The target is a cupin type-2 domain-containing protein from Alphaproteobacteria: MRKILASVLLLTAASFATGAHALDSSGTPVVVTPLASRTTTASGQPITLPRKNVQVLVSTYDIAPGATLPVHRHPFPRYAYVQAGTLKVTNVETGNSNTYKTGDFIIEMIGQWHQATNIGDGPVKLLVIDQVEEGAKNTELRQ

The starting binder is an antibody Fv with heavy and light variable domains: VH: QITLKESGPTLVKPTQTLTLTCTFSGFSLSTGAVGASWIRQPPGKALEWLASIWSVDNKEYNPSLKSRLTVTKDTSKNQVVLTMTNMDPVDTATYYCARLGGNNFDYWGQGTLVTVSS VL: DIQMTQSPSSLSTSVGDRVTITCRASQDIIVFLAWYQQKPGKAPKLLIYDASSLQSGVASRFSGSGSGTDFTFTISSLQPEDVATYFCQQALIYPLTFGQGTKLEIK

The site includes the target's strand residues Ser59 to Asp62, Thr68, Leu69 and Lys125, and its loop residues Ala64, Pro65, Pro70, Asp121 to Pro123, Thr139 and Leu141. Binder residues are marked heavy or light and numbered sequentially along each chain. All structures and binding effects described here are computed predictions rather than measurements.

## Step 1: light Tyr94→Arg

Light Tyr94, in CDR-L3, rests against target Asp62 and hydrogen-bonds to it through its own backbone. How would Tyr94→Arg change the binder's engagement with the target?

It greatly weakens predicted engagement relative to the starting design. No reliable bound arrangement emerges. A positive charge near an aspartate sounds attractive, but it apparently cannot replace the ring's packing.

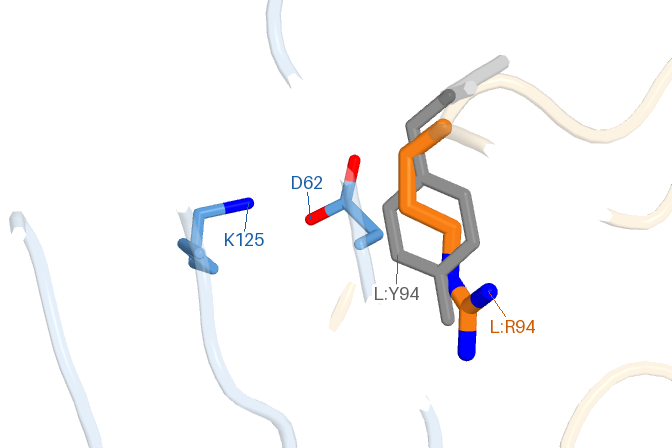
Light Tyr94→Arg is overlaid on the earlier pose, with the old side chain gray, the new one orange, and target Asp62 and Lys125 blue. Each close-up shows one of several predicted models, with close polar atoms joined by dashes; the text counts only contacts that most of the models share.

## Step 2: light Asp28→His

Light Asp28, in CDR-L1, only grazes target Tyr61 and Thr139. Does Asp28→His make this binder stickier?

No, it is predicted to be far less sticky. The variant cannot be placed with confidence, and the aspartate's faint contacts do not explain so large a loss.

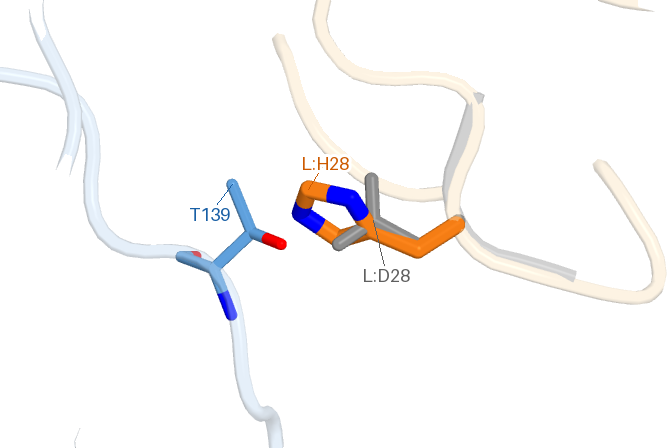
Light Asp28→His is overlaid on the earlier pose beside target Thr139.

## Step 3: light Asp28→Leu

Is binding enhanced by light Asp28→Leu, which swaps the same aspartate, at the fringe of target Tyr61 and Thr139, for a hydrophobic residue?

No, predicted binding is sharply diminished, again without a dependable model of the complex. Histidine and leucine both remove a negative charge and add bulk, so the aspartate may matter for electrostatics or loop shape.

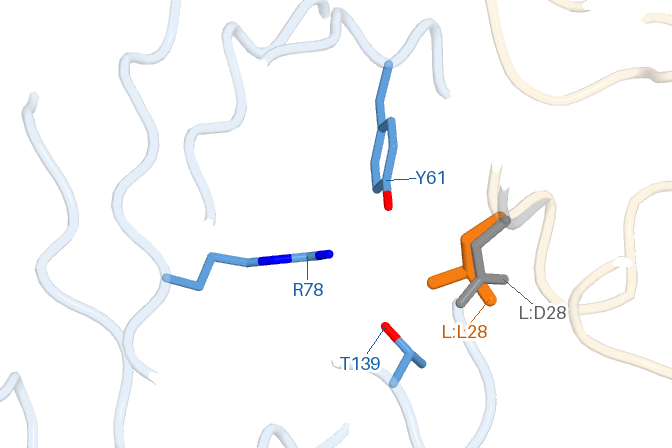
Light Asp28→Leu is overlaid on the earlier pose with target Tyr61, Arg78 and Thr139.

## Step 4: heavy Trp54→Tyr

Heavy Trp54, in CDR-H2, lies across target Ala64, Pro65 and Pro123. What does Trp54→Tyr do to engagement?

Computed engagement becomes much weaker, and the binder's placement is uncertain. Prolines often stack well on aromatic faces, and tyrosine's single ring may be too small to span this pair.

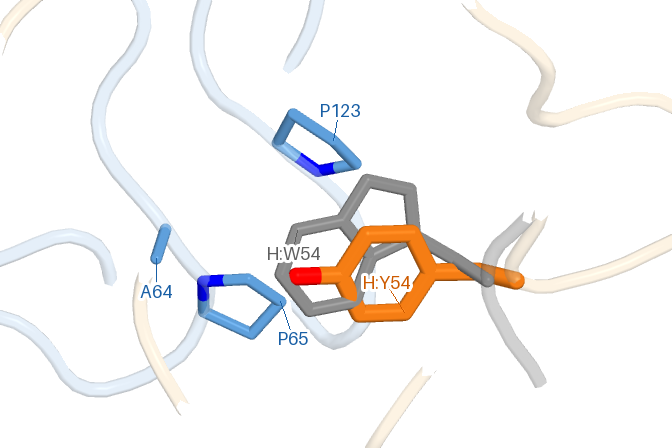
Heavy Trp54→Tyr is overlaid on the earlier pose with target Ala64, Pro65 and Pro123.

## Step 5: light Tyr94→Ile

Does light Tyr94→Ile, replacing the ring against target Asp62 with a branched hydrocarbon, give a stickier binder?

No, it is expected to be much less sticky. No trustworthy pose results, which suggests that hydrophobicity alone is a poor substitute for tyrosine's flat shape. The starting design remains the running best.

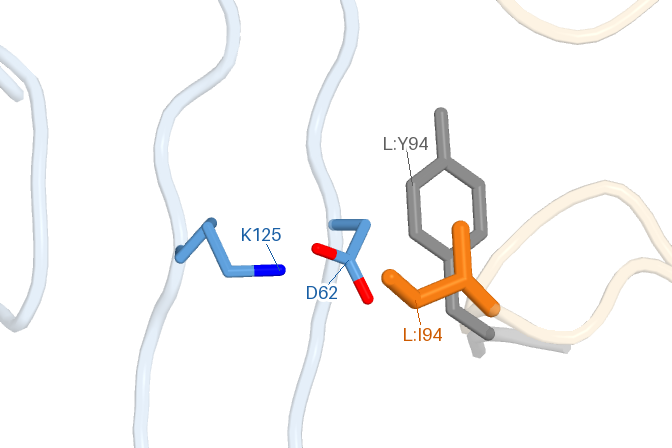
Light Tyr94→Ile is overlaid on the earlier pose near target Asp62 and Lys125.

## Step 6: heavy Gly32→Lys

Heavy Gly32, in CDR-H1, has no consistent contact with the target. Is binding enhanced by Gly32→Lys?

Yes, predicted binding is enhanced, and the mutation joins the running best. The lysine lies against target Asp121 and forms a salt bridge with it, while light Ile93 loses its packing against target Tyr61. Reaching an acidic loop residue with a long, positive side chain probably accounts for the gain.

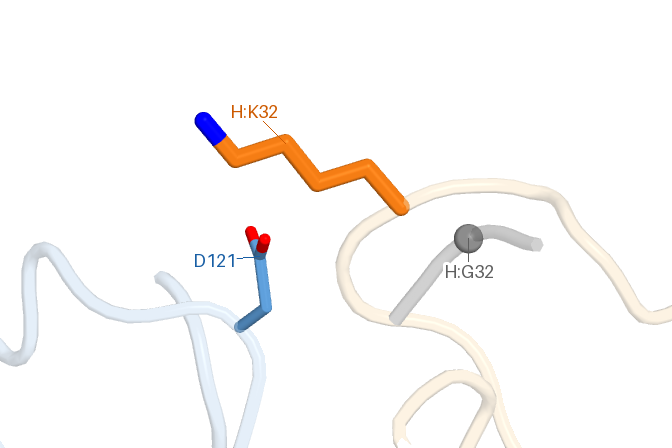
Heavy Gly32→Lys is shown with target Asp121.

## Step 7: light Tyr94→Arg

Light Tyr94 still touches and hydrogen-bonds to target Asp62. How would Tyr94→Arg alter engagement with heavy Lys32 present?

It again weakens modelled engagement severely, leaving no convincing pose. The lysine on the other chain apparently does not make this tyrosine dispensable.

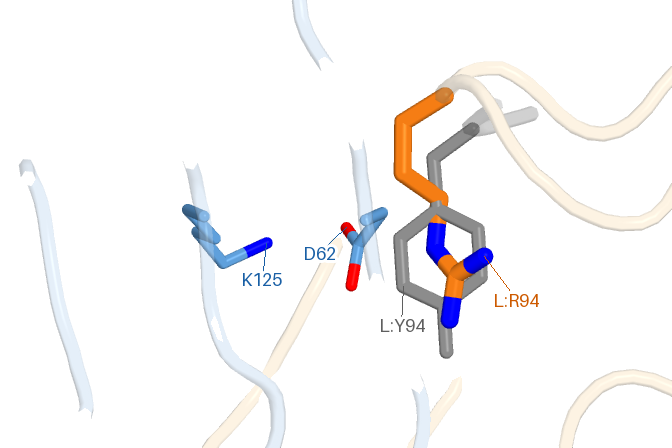
Light Tyr94→Arg is shown with target Asp62 and Lys125.

## Step 8: light Phe32→Ala

Light Phe32, in CDR-L1, presses against target Leu69. Does Phe32→Ala make the binder stickier?

No, the prediction is a far less sticky binder, whose position on the target is unresolved. Trimming the ring away likely removes hydrophobic surface that covers the leucine.

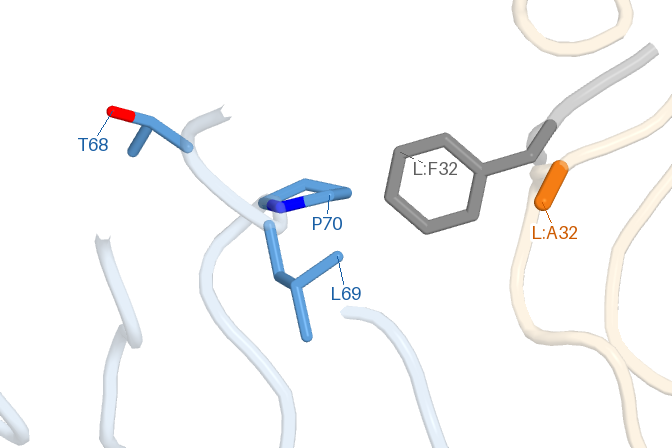
Light Phe32→Ala is shown with target Thr68, Leu69 and Pro70.

## Step 9: heavy Glu60→Arg

Heavy Glu60, in CDR-H2, forms a salt bridge with target Lys125 but also sits near the like charge of target Asp62. Does Glu60→Arg enhance binding?

No, computed binding is greatly diminished. The arginine touches target Pro123, the salt bridge disappears, and light Tyr94 loses both its hydrogen bond and its packing with target Asp62. Target Tyr61 trades contact with light Ile30 for light Ile93. The lost interactions seem to outweigh any relief from repulsion.

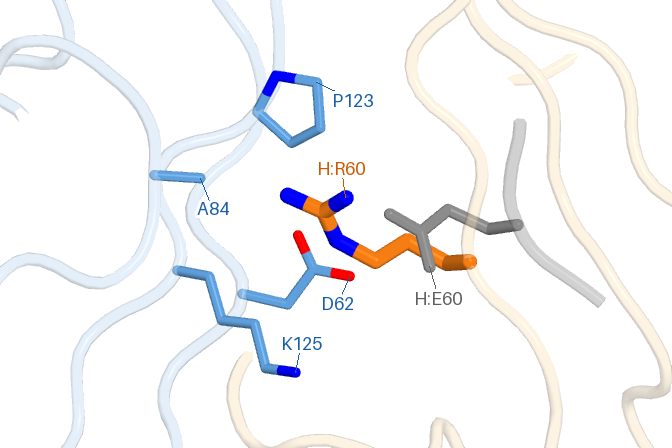
Heavy Glu60→Arg is shown with target Asp62, Pro123 and Lys125.

## Step 10: heavy Trp54→Leu

How does engagement respond to heavy Trp54→Leu, which puts an aliphatic side chain in place of the indole over target Ala64, Pro65 and Pro123?

Predicted engagement falls steeply, with no reliable pose. Since tyrosine also fares poorly, this patch probably depends on the breadth of tryptophan's fused rings.

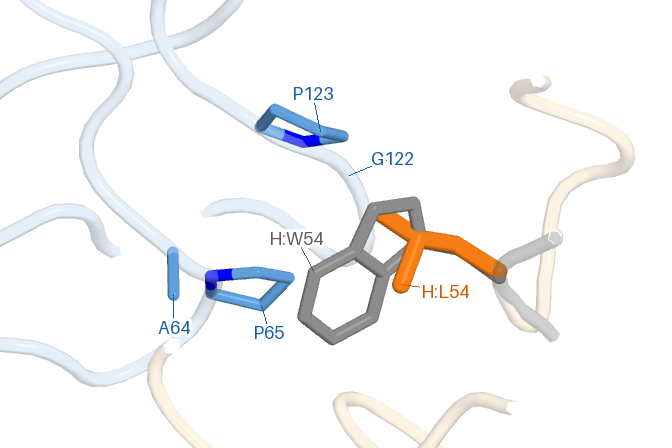
Heavy Trp54→Leu is overlaid on the earlier pose with target Ala64, Pro65, Gly122 and Pro123.

## Step 11: light Ile93→Arg

In the running best, light Ile93 of CDR-L3 merely brushes target Thr60 and Asp62. Is the binder stickier with Ile93→Arg?

Yes, it is predicted to be stickier, and the mutation is carried forward alongside heavy Lys32. The arginine hydrogen-bonds to target Thr60 and lies against both it and Tyr61. Light Ile30 shifts contact from target Leu69 to Thr139, and heavy Glu60 is no longer close to target Asp62. Arginine's reach and polar tip likely suit this partly polar strand better than isoleucine does.

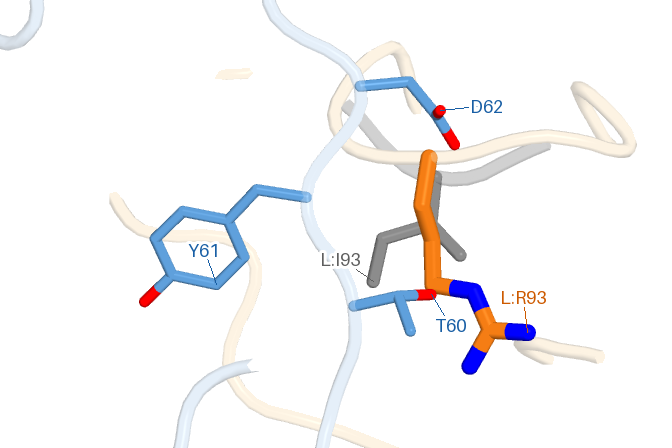
Light Ile93→Arg is shown with target Thr60, Tyr61 and Asp62.

## Step 12: light Phe32→Ile

Is binding enhanced by light Phe32→Ile, which exchanges the ring against target Leu69 for another hydrophobic group?

No, modelled binding is much diminished. Isoleucine still meets target Leu69, but heavy Trp54 loses contact with target Ala64, as does light Ile30 with target Leu141. Together with the alanine result, this suggests that the full ring helps seat the wider interface.

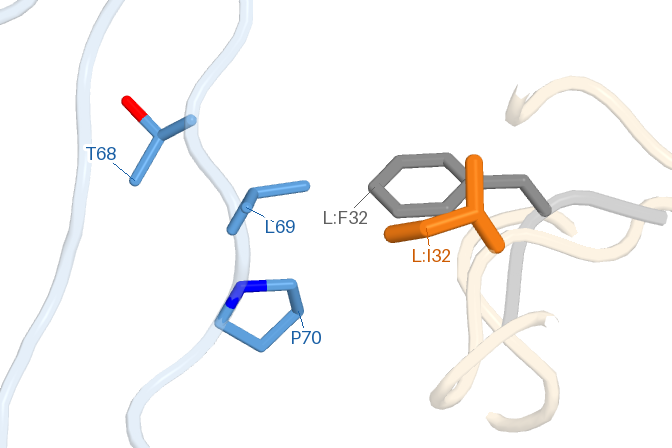
Light Phe32→Ile is shown with target Thr68, Leu69 and Pro70.

## Step 13: heavy Asn103→Ser

Heavy Asn103, in CDR-H3, hydrogen-bonds to the backbone of target Asp62. How would Asn103→Ser affect engagement?

It weakens predicted engagement. Serine loses the hydrogen bond and only skims target Ala64. Among other shifts, heavy Trp54 parts from target Ala64 and heavy Asn58 from target Pro123. Serine is polar too, but probably too short to reach the same backbone partner.

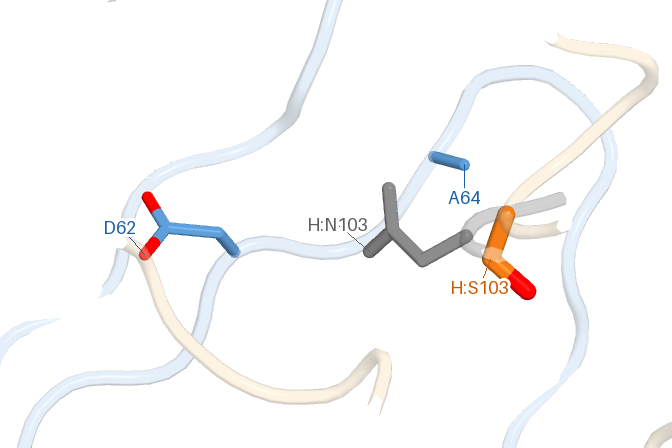
Heavy Asn103→Ser is shown with target Asp62 and Ala64.

## Step 14: heavy Val56→Tyr

Heavy Val56, in CDR-H2, sits against target Asp121. Does Val56→Tyr make the binder stickier?

No, it is computed to be less sticky. Tyrosine keeps the same partner, while light Tyr94 gains contact with target Pro123 and light Ile30 loses target Thr139. These changes offer no clear explanation, though the extra bulk finds no new partner of its own.

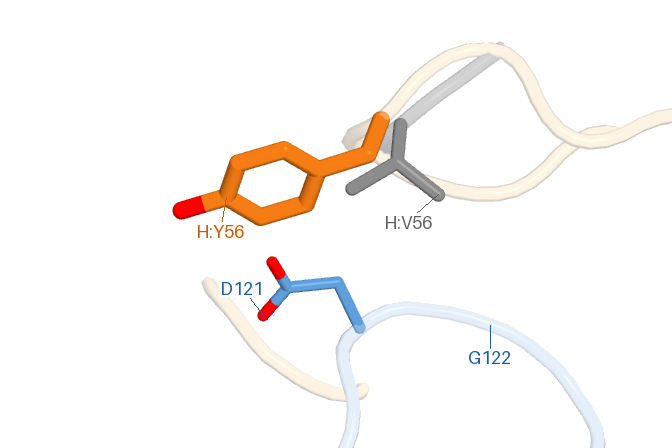
Heavy Val56→Tyr is shown with target Asp121 and Gly122.

## Step 15: light Val31→Tyr

Light Val31, in CDR-L1, touches target Pro70. Is binding enhanced in the Val31→Tyr variant?

No, predicted binding is strongly diminished. Yet tyrosine keeps target Pro70 and adds Leu141, while light Arg93 gains packing with target Asp62 and light Tyr94 with target Pro123. The contacts do not explain the loss, a reminder that touching more residues need not mean a better fit.

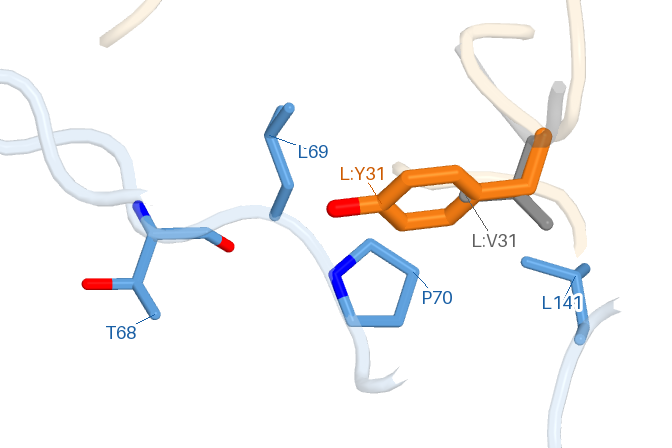
Light Val31→Tyr is shown with target Thr68, Leu69, Pro70 and Leu141.

## Step 16: heavy Gly101→Val

Heavy Gly101, in CDR-H3, makes no lasting contact with the target. How would Gly101→Val change engagement?

It strengthens predicted engagement and enters the running best. Valine has no consistent target contact either. Elsewhere, heavy Lys32 packs against target Asp121, a contact that comes and goes between models, and light Ile30 loses target Thr139. The benefit may be indirect, since valine restricts a backbone that glycine leaves flexible.

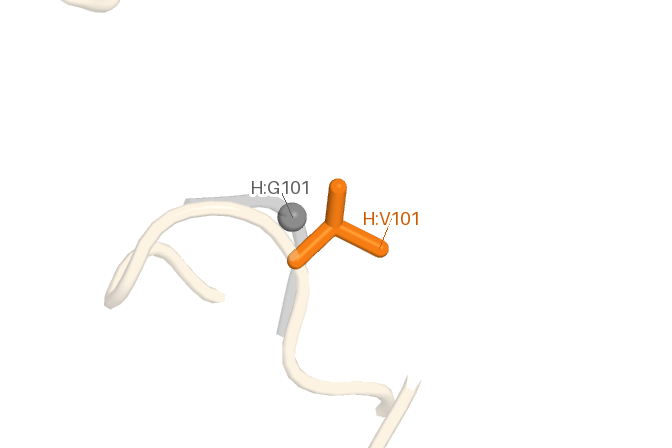
Heavy Gly101→Val is shown with no target residue near enough to draw.

## Step 17: light Leu92→Val

Light Leu92, in CDR-L3, leans on target Tyr61 and shares a backbone-to-backbone hydrogen bond with target Asp62. Does Leu92→Val make the binder stickier?

No, it is expected to be less sticky, so leucine stays. The hydrogen bond survives but the packing against target Tyr61 is lost, probably because the shorter valine cannot reach the ring.

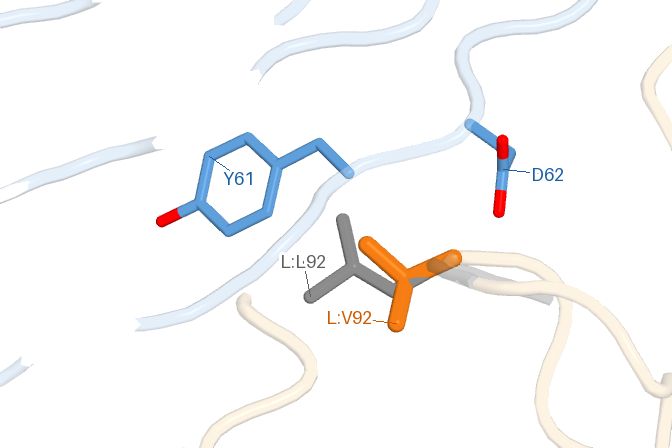
Light Leu92→Val is shown with target Tyr61 and Asp62.

## What does this target want from a binder?

The best design overall combines heavy Gly32→Lys, light Ile93→Arg and heavy Gly101→Val. It has a confidently modelled interface and is predicted to bind far better than the start.

Its sequence is: VH: QITLKESGPTLVKPTQTLTLTCTFSGFSLSTKAVGASWIRQPPGKALEWLASIWSVDNKEYNPSLKSRLTVTKDTSKNQVVLTMTNMDPVDTATYYCARLVGNNFDYWGQGTLVTVSS VL: DIQMTQSPSSLSTSVGDRVTITCRASQDIIVFLAWYQQKPGKAPKLLIYDASSLQSGVASRFSGSGSGTDFTFTISSLQPEDVATYFCQQALRYPLTFGQGTKLEIK

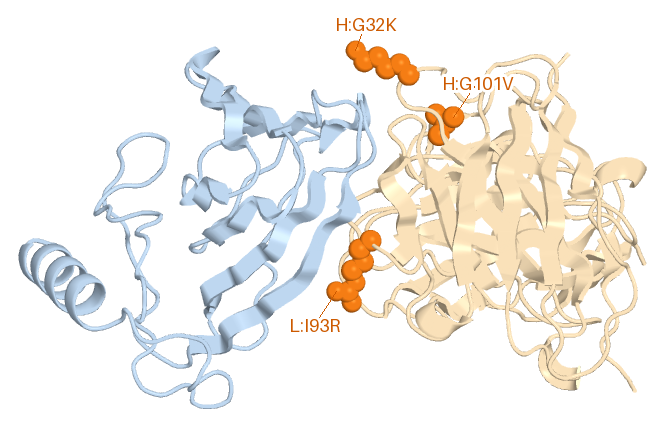
The whole final complex shows the target in pale blue, the binder in pale orange, and side chains that differ from the start as orange spheres.

Along the target strand from Thr60 to Asp62, the predictions favor hydrogen bonds supported by packing: asparagine at heavy 103, leucine at light 92, a long polar arginine at light 93 and tyrosine at light 94. On the nonpolar patches they favor aromatic rings, with heavy Trp54 across target Ala64, Pro65 and Pro123, and light Phe32 on target Leu69. They also favor complementary charges, pairing heavy Lys32 with target Asp121 and heavy Glu60 with target Lys125. Light Asp28 and heavy Val101 are preferred despite little or no direct contact.

The predictions argue against shrinking or replacing those aromatic rings, shortening heavy Asn103 or light Leu92, giving up the acids at heavy 60 and light 28, and enlarging heavy Val56 or light Val31 to tyrosine.